The nanobody covered a mostly helical surface of large ribosomal subunit protein uL13 from Picrophilus torridus, where hydrophobic side chains lay among lysines and arginines next to an exposed loop. All structures and outcomes here were predicted by a model, and real binding may differ.

Target sequence: MIYIDASNHIYGRLSSYVAKKLLNGESITIVNASKVVITGRKEFIIDKFNNLRNTGSIRKGPYYPKTADRILKRSIGDMLPKKKTHGMEALKRCMVYANVPKSLENKNFERIESAMNKKVTGFITLGEISKILGETYE

Starting nanobody, the initial reference: QVQLVESGGGLVRTGGSLRLSCAASGSSYSILTVKWYRQAPGLQREWIATIDFMGTTFYASSVEGRFTGSRENEETVYLYLNNLEPEDTAVYYCEVTDQRTRPTYWGQGTQVTVSS

This is the structural model for those sequences.
């Protein structure tokens, strides 16, 4: 079991890293998904998520997720190959939390250097995106 | 009503390069997540790359470092094939996810042939 503190990790790089580990058979628990960052212009990123959420609303079925943990897990799942094989089983071995649950407060969390954000400006967190999409908690 | 077209295949020598495209046509349609697959004669279809709606890429180990995916816009995604080898000979397919919760679509495929 790998425990990751996702604070200040770049959304895409972290998603790809986790997907690769899951395909290799690892089990992963991620905390602080609300502090994962997407680099780029905030307005552009917000528009992408709003369009994604709004475009599918007429059809039956679940809307795009609004909480940071579900957004990150959806990203990891989207990286994985077809649902019927290794991809679906791999995603079941991944647990994602928006913050740090009390049961995990004493775990030793890793940070993934290759996925760490190095920018001072020009990014938005999944927590901020979640609030804009109408979710009230972090 | 979504029509998906893969293109850009062809015959190329070992070490050569190609650019494949996956494009939606017809009505206004946003390509969300694209997965590239390939199928060599007599083999099962193999996943090789994913490009999501934000342009994030993920590759199978067999092509990592040689293939690069990119999103041109909401209707077109490219896959750049570099340093091609005869083992890369296959029909290449894109699978596109439509509208979050609905089924995926496939194109007809584009043939890539790598000669020695």
């Amino acid at each position: 079991m790998i425990y990751i503190d996702a604070s200040n990790h770049i959304y895409g790089r972290l998603s790809s890293y986790v997907a690769k580990k899951l395909l290799n058979g690892e089990s992963i628990t991620i905390v602080n998904a609300s502090k994962v960052v997407i680099t780029g212009r905030k307005e552009f990123i917000i528009d992408k998520f709003n369009n994604l959420r709004n475009t599918g609303s007429i059809r039956k079925g679940p809307y795009y997720p609004k909480t940071a943990d579900r957004i990150l897990k959806r990203s990891i799942g989207d990286m994985l190959p077809k649902k019927k094989t290794h991809g679906m089983e791999a995603l079941k071995r991944c647990m994602v939390y928006a913050n740090v649950p009390k049961s995990l407060e004493n775990k030793n969390f890793e940070r993934i250097e290759s996925a760490m954000n190095k920018k001072v400006t020009g990014f938005i967190t999944l927590g901020e995106i979640s609030k804009i999409l109408g979710e009230t908690y972090e | 009503q979504v029509q998906l077209v893969e293109s850009g295949g062809g015959l190329v020598r070992t070490g050569g390069s190609l650019r494949l495209s996956c494009a939606a046509s017809g009505s206004s349609y946003s390509i969300l997540t694209v997965k590239w697959y390939r199928q060599a004669p007599g083999l099962q279809r193999e996943w090789i790359a994913t490009i999501d709606f934000m342009g994030t890429t993920f590759y199978a180990s067999s092509v990592e470092g040689r293939f690069t995916g990119s999103r041109e816009n909401e209707e077109t995604v490219y896959l750049y094939l570099n340093n091609l080898e005869p083992e890369d000979t296959a029909v290449y397919y894109c699978e596109v996810t439509d509208q979050r919760t609905r089924p995926t679509y496939w194109g007809q495929g584009t043939q890539v042939t790598v000669s020695s």

Residues are numbered sequentially along each chain, not by an antibody scheme. Every change was made to the binder, and the contact partners named belong to the target.

The first candidate combined F58D and R100F. In CDR2, Phe58 had lain against the target's Ser16, Ala19, Lys20, Leu23 and Met79, while the backbone of Arg100 in CDR3 hydrogen-bonded to Arg74. It ranked far lower, and the model could not place it reliably. A carboxylate on that largely hydrophobic patch was a plausible cause, though R100F may have contributed.

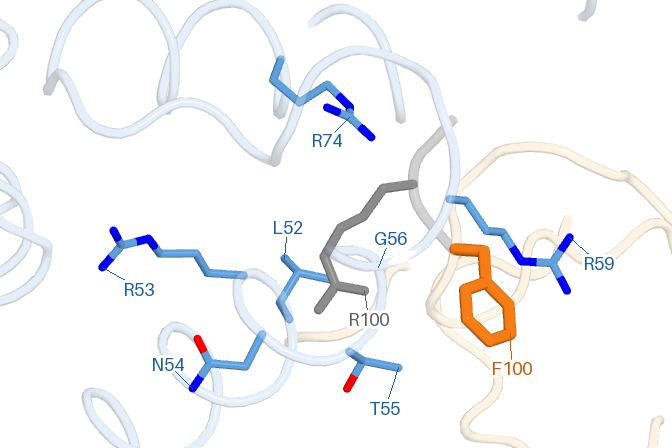
R100F is overlaid on the earlier pose near Leu52, Thr55 and Arg74, with the old side chain gray, the new one orange and target residues blue. Dashes in these pictures mark polar contacts in a single prediction; the description keeps to bonds found in a majority of the models.

T56V and R100N altered a CDR2 threonine resting on the target's Gly12 and Met79, and the arginine bonded to Arg74. The ranking held about level. Val56 kept the threonine's contacts and reached Tyr11, while Asn100 only brushed the region around Leu52 and Tyr63. The similar shapes of valine and threonine probably made that swap easy to accommodate.

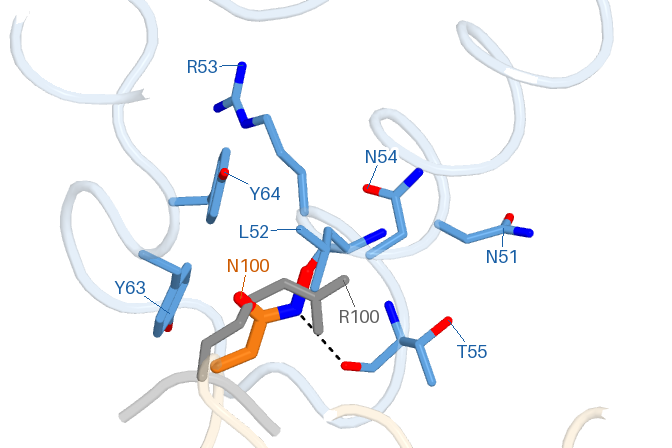
R100N is shown with target Leu52, Thr55, Tyr63 and Tyr64.

D52N and R102G replaced a CDR2 aspartate lying against the target's Met79 and a CDR3 arginine with no stable partner. This candidate ranked alongside the reference. Asn52 still met Met79 and Gly102 stayed free, suggesting that position 52 did not need its negative charge.

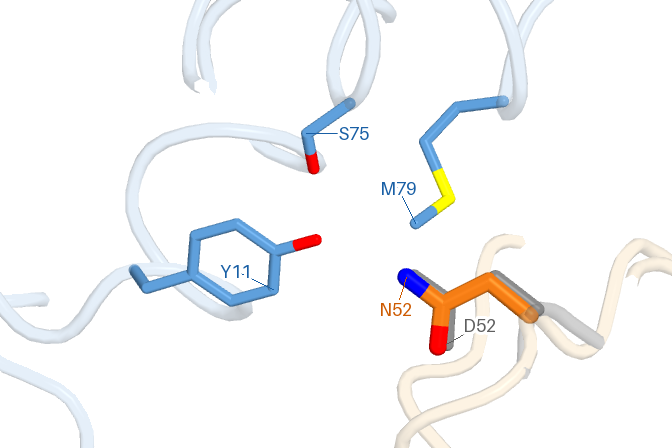
D52N is shown with target Tyr11, Ser75 and Met79.

F53P, F58W and T101D came next. Phe53 in CDR2 had contacted the target's Lys48, Phe49 and Leu52, with a backbone hydrogen bond to Lys48. Phe58 covered the Ala19 patch, and Thr101 grazed Pro62. The ranking fell steeply, and no dependable pose emerged. Proline removed an aromatic ring and tryptophan added bulk, either of which could have disrupted the fit.

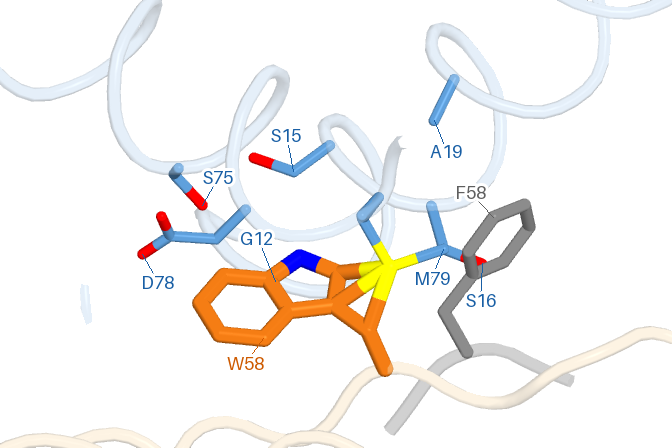
F58W is shown with target Ser16, Ala19 and Met79.

R100N was then tested alone, at the residue whose backbone bonded to the target's Arg74. It ranked about the same as the reference. Asn100 hydrogen-bonded to the backbone of Thr55 instead, so this part of CDR3 seemed able to trade polar partners at little cost.

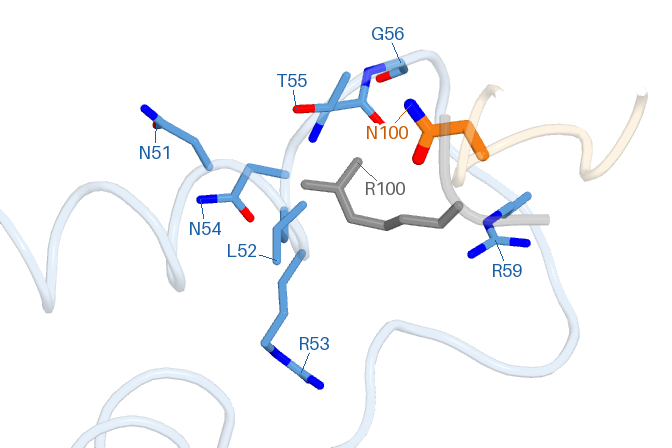
R100N is shown with target Leu52, Thr55 and Arg59.

L32M and T50K changed a CDR1 leucine touching the target's Leu52 and a CDR2 threonine that both leaned on Met79 and hydrogen-bonded to its backbone. The pair ranked much lower, with an uncertain placement. A long, charged lysine probably could not reproduce the threonine's close fit, although L32M was not tested separately.

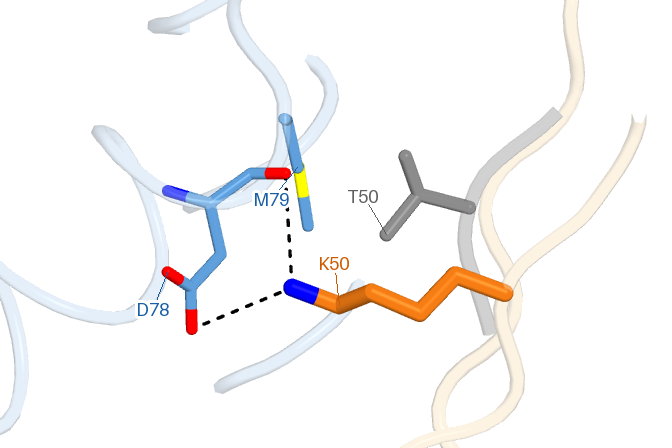
T50K is shown with target Asp78 and Met79.

Y29N replaced a CDR1 tyrosine that had no lasting contact with the target. It ranked higher and became the reference. Asn29 itself only skimmed Asn51, but the binder's Ile31 now met Asn51 and Leu52, and Gln99 hydrogen-bonded to Arg74, while Phe53 stopped packing against Lys48. The benefit therefore looked indirect, perhaps because the smaller residue let CDR1 settle closer.

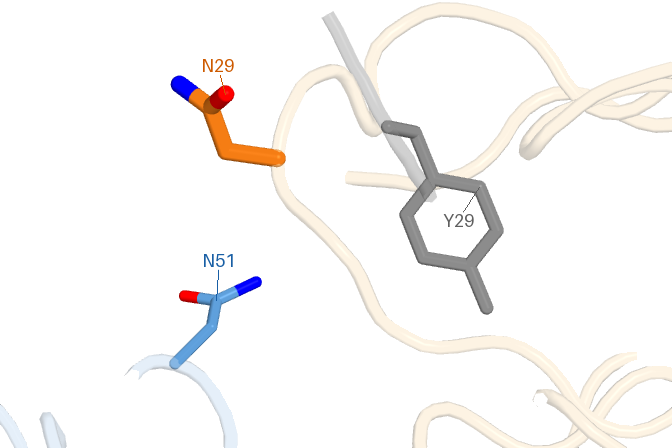
Y29N is shown beside target Asn51, with the old binder overlaid on the new pose.

D52R, M54F and R102L were applied to this Asn29 design. Asp52 had touched the target's Met79, Met54 lay on Lys48, and Arg102 sat against the like-charged Arg74. The candidate ranked far below the reference and had no trustworthy pose. Any relief of charge repulsion was apparently outweighed, possibly by arginine crowding Met79.

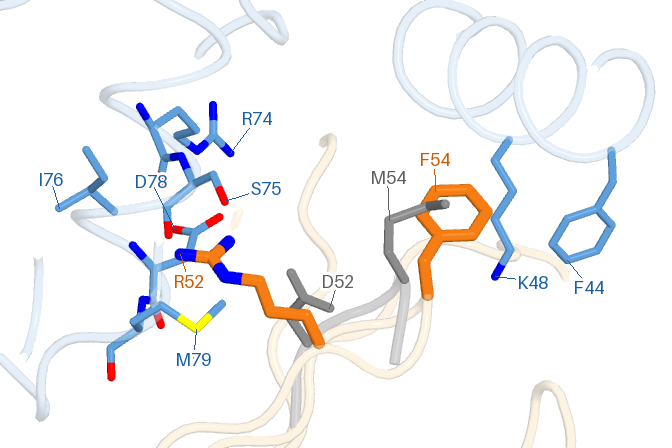
M54F and D52R are overlaid on the earlier pose near target Phe44, Lys48 and Met79.

D52M and F58W enlarged the aspartate on the target's Met79 and the phenylalanine spanning Ser16 to Leu23 and Met79. A large drop in rank followed. The model found no convincing arrangement, perhaps because both larger side chains competed for room around the same methionine.

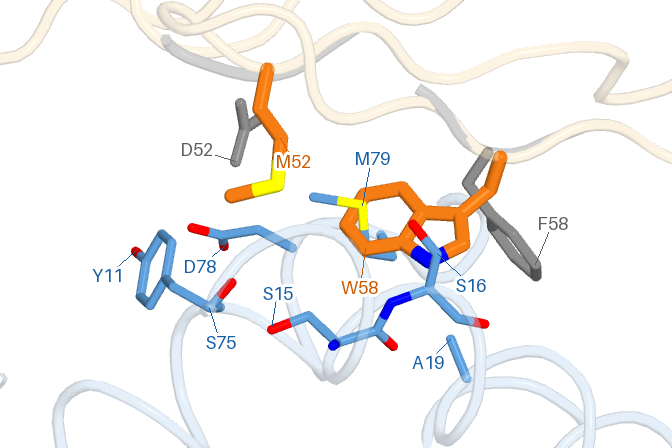
F58W and D52M are overlaid on the earlier pose near target Ser16, Ala19 and Met79.

N29D and F58W paired a change at the asparagine skimming the target's Asn51 with one at the phenylalanine on the Ala19 patch. This candidate also ranked far lower. Asp29 had no steady partner, and Trp58 kept only Ser16 and Met79. The hydrogen bonds from Thr50 to Met79 and Thr57 to Ser16 disappeared, as did Asp52's contact. That pattern suggested the indole had pushed CDR2 away, though N29D could have shared the blame.

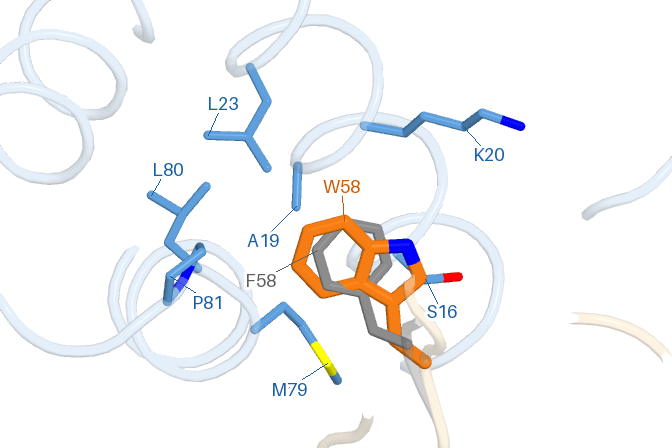
F58W is shown with target Ser16, Ala19, Lys20, Leu23 and Met79.

S30R and T50D replaced a CDR1 serine lightly touching the target's Asn51 and the threonine bonded to Met79's backbone. The result ranked much lower and could not be positioned with confidence. Both charged replacements at position 50 had now accompanied steep falls, consistent with a site suited to a small neutral residue, though neither was tested alone.

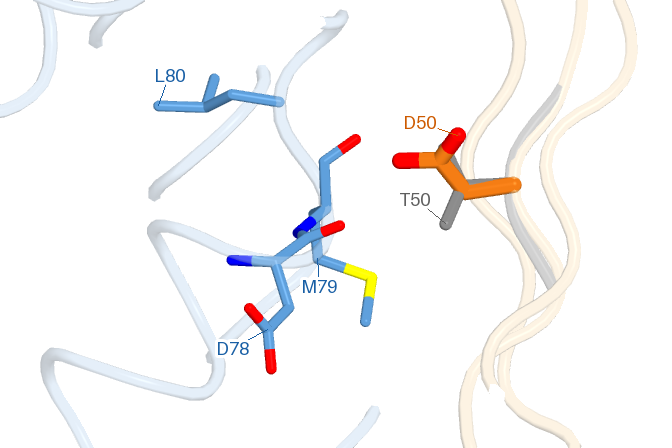
T50D is overlaid on the earlier pose near target Asp78, Met79 and Leu80.

K35A, R100N and T101A were made together. In the reference, Lys35 in CDR1 hydrogen-bonded to the backbone of the target's Leu80, Arg100 lay on Leu52, and Thr101 was free. The rank dropped sharply. The binder shifted, Ala35 and Ala101 made no stable contact, and Asn100 only grazed the target around Thr55. Phe53 regained Lys48, but Ile31's contacts and Thr50's hydrogen bond were lost. Since R100N had been neutral in the starting design, losing the lysine's hold on the loop seemed the likeliest cause.

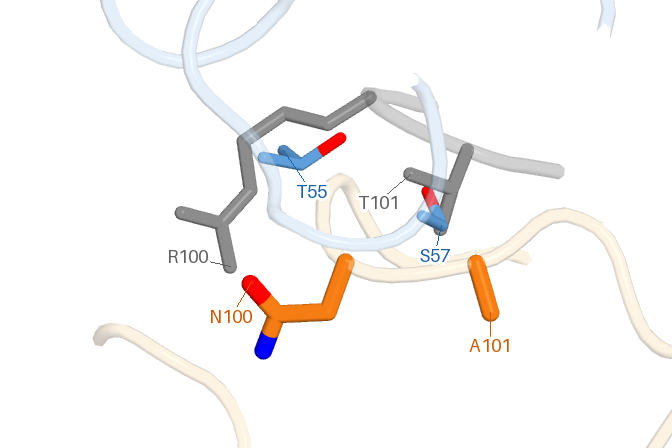
R100N and T101A are shown near target Thr55 and Ser57, with the old binder overlaid on the new pose.

F53W and F58L changed the phenylalanine on the target's Phe49 and Leu52 and the one on the Ala19 patch. The pair ranked higher and was carried forward with Asn29. Trp53 spanned Lys48, Phe49 and Leu52, although the backbone bond at 53 and Met54's contact with Lys48 were lost. Leu58 rested on Ala19, Lys20 and Met79, Tyr59 gained a backbone hydrogen bond to Lys20, and Lys35 met Pro81. The wider ring may have covered its site better while leucine let CDR2 approach more closely, but their contributions could not be separated.

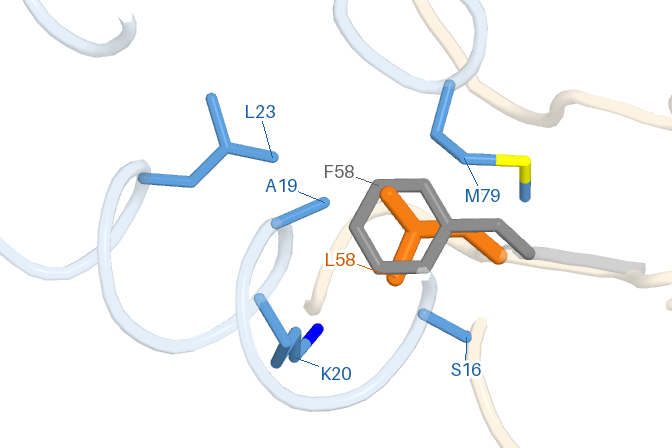
F58L is shown with target Ala19, Lys20, Leu23 and Met79.

D52W, Y59S and T101I altered the aspartate on the target's Met79, the tyrosine whose backbone bonded to Lys20, and a threonine just reaching Arg59. The candidate ranked far lower, with no reliable binding geometry. Position 52 had tolerated asparagine, whereas arginine, methionine and tryptophan each appeared in poorly ranked combinations, which hinted at a size limit.

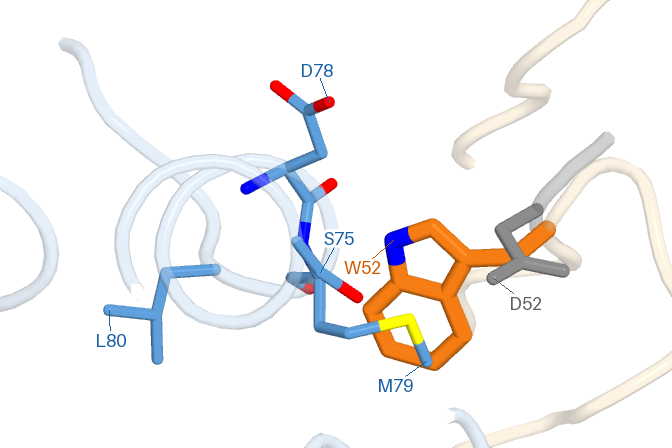
D52W is overlaid on the earlier pose near target Ser75, Asp78 and Met79.

W53Y and R102S replaced the tryptophan across the target's Lys48, Phe49 and Leu52, and the arginine lying against Arg74 near Lys82. This ranked lower than the reference. Tyr53 retained only Leu52, Ser102 scarcely reached Arg74, and Met54 lost a contact with Tyr11. The smaller, more polar ring probably covered the site less well, though R102S may also have mattered.

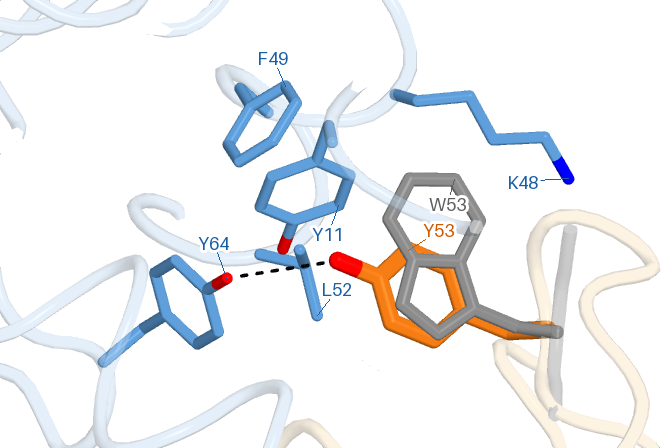
W53Y is shown with target Tyr11, Lys48, Phe49 and Leu52.

V34T, T57P and P103E involved Thr57, whose backbone hydrogen-bonded to the target's Ser16, and residues in CDR1 and CDR3 without steady contacts. The combination ranked higher and became the reference. Pro57 kept the bond, presumably through its carbonyl, while Thr34 and Glu103 stayed free. Asn29 gained a hydrogen bond to Lys48, Thr56 reached Arg13, and Trp53 traded Leu52 for Tyr11. Ile31 left Asn51, and Met54 left Tyr11. Proline may have stiffened CDR2 in a useful shape, but the contacts did not reveal which change helped.

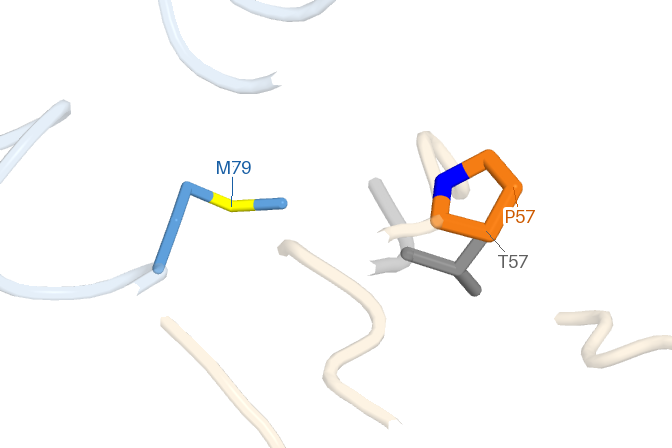
T57P is shown near target Met79.

That candidate was the best overall and ranked far higher than the start, with a confidently predicted interface. It carried Y29N, V34T, F53W, T57P, F58L and P103E.

Final sequence: QVQLVESGGGLVRTGGSLRLSCAASGSSNSILTTKWYRQAPGLQREWIATIDWMGTPLYASSVEGRFTGSRENEETVYLYLNNLEPEDTAVYYCEVTDQRTRETYWGQGTQVTVSS

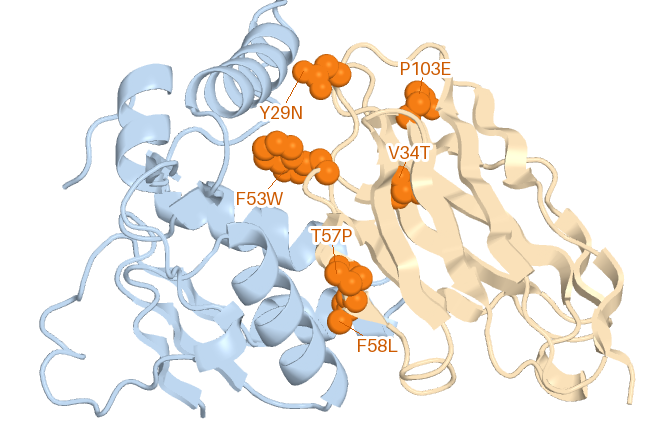
The final complex is shown with the target pale blue, the binder pale orange and the changed side chains as orange spheres.

The predictions favored a close fit around the target's Met79 and its loop. On the binder, that meant a small hydrogen-bonding threonine at 50, lysine at 35 reaching the target backbone, and framework Trp47 against Leu23 and Pro81. Along the helix bearing the target's Ser16 and Lys20, they favored a moderate hydrophobe such as leucine at 58, backbone hydrogen bonds from 57 and 59, and the salt bridge from framework Glu64. The target's Tyr11, Lys48 and Phe49 suited a broad aromatic at 53, and a small neutral polar residue at 29 served near Lys48 and Asn51. Position 100 tolerated either arginine or asparagine in the starting design. The changes to avoid, all judged from combinations, were charge at 50, bulk at 52, tryptophan or aspartate at 58, proline or tyrosine at 53, and removal of the lysine at 35.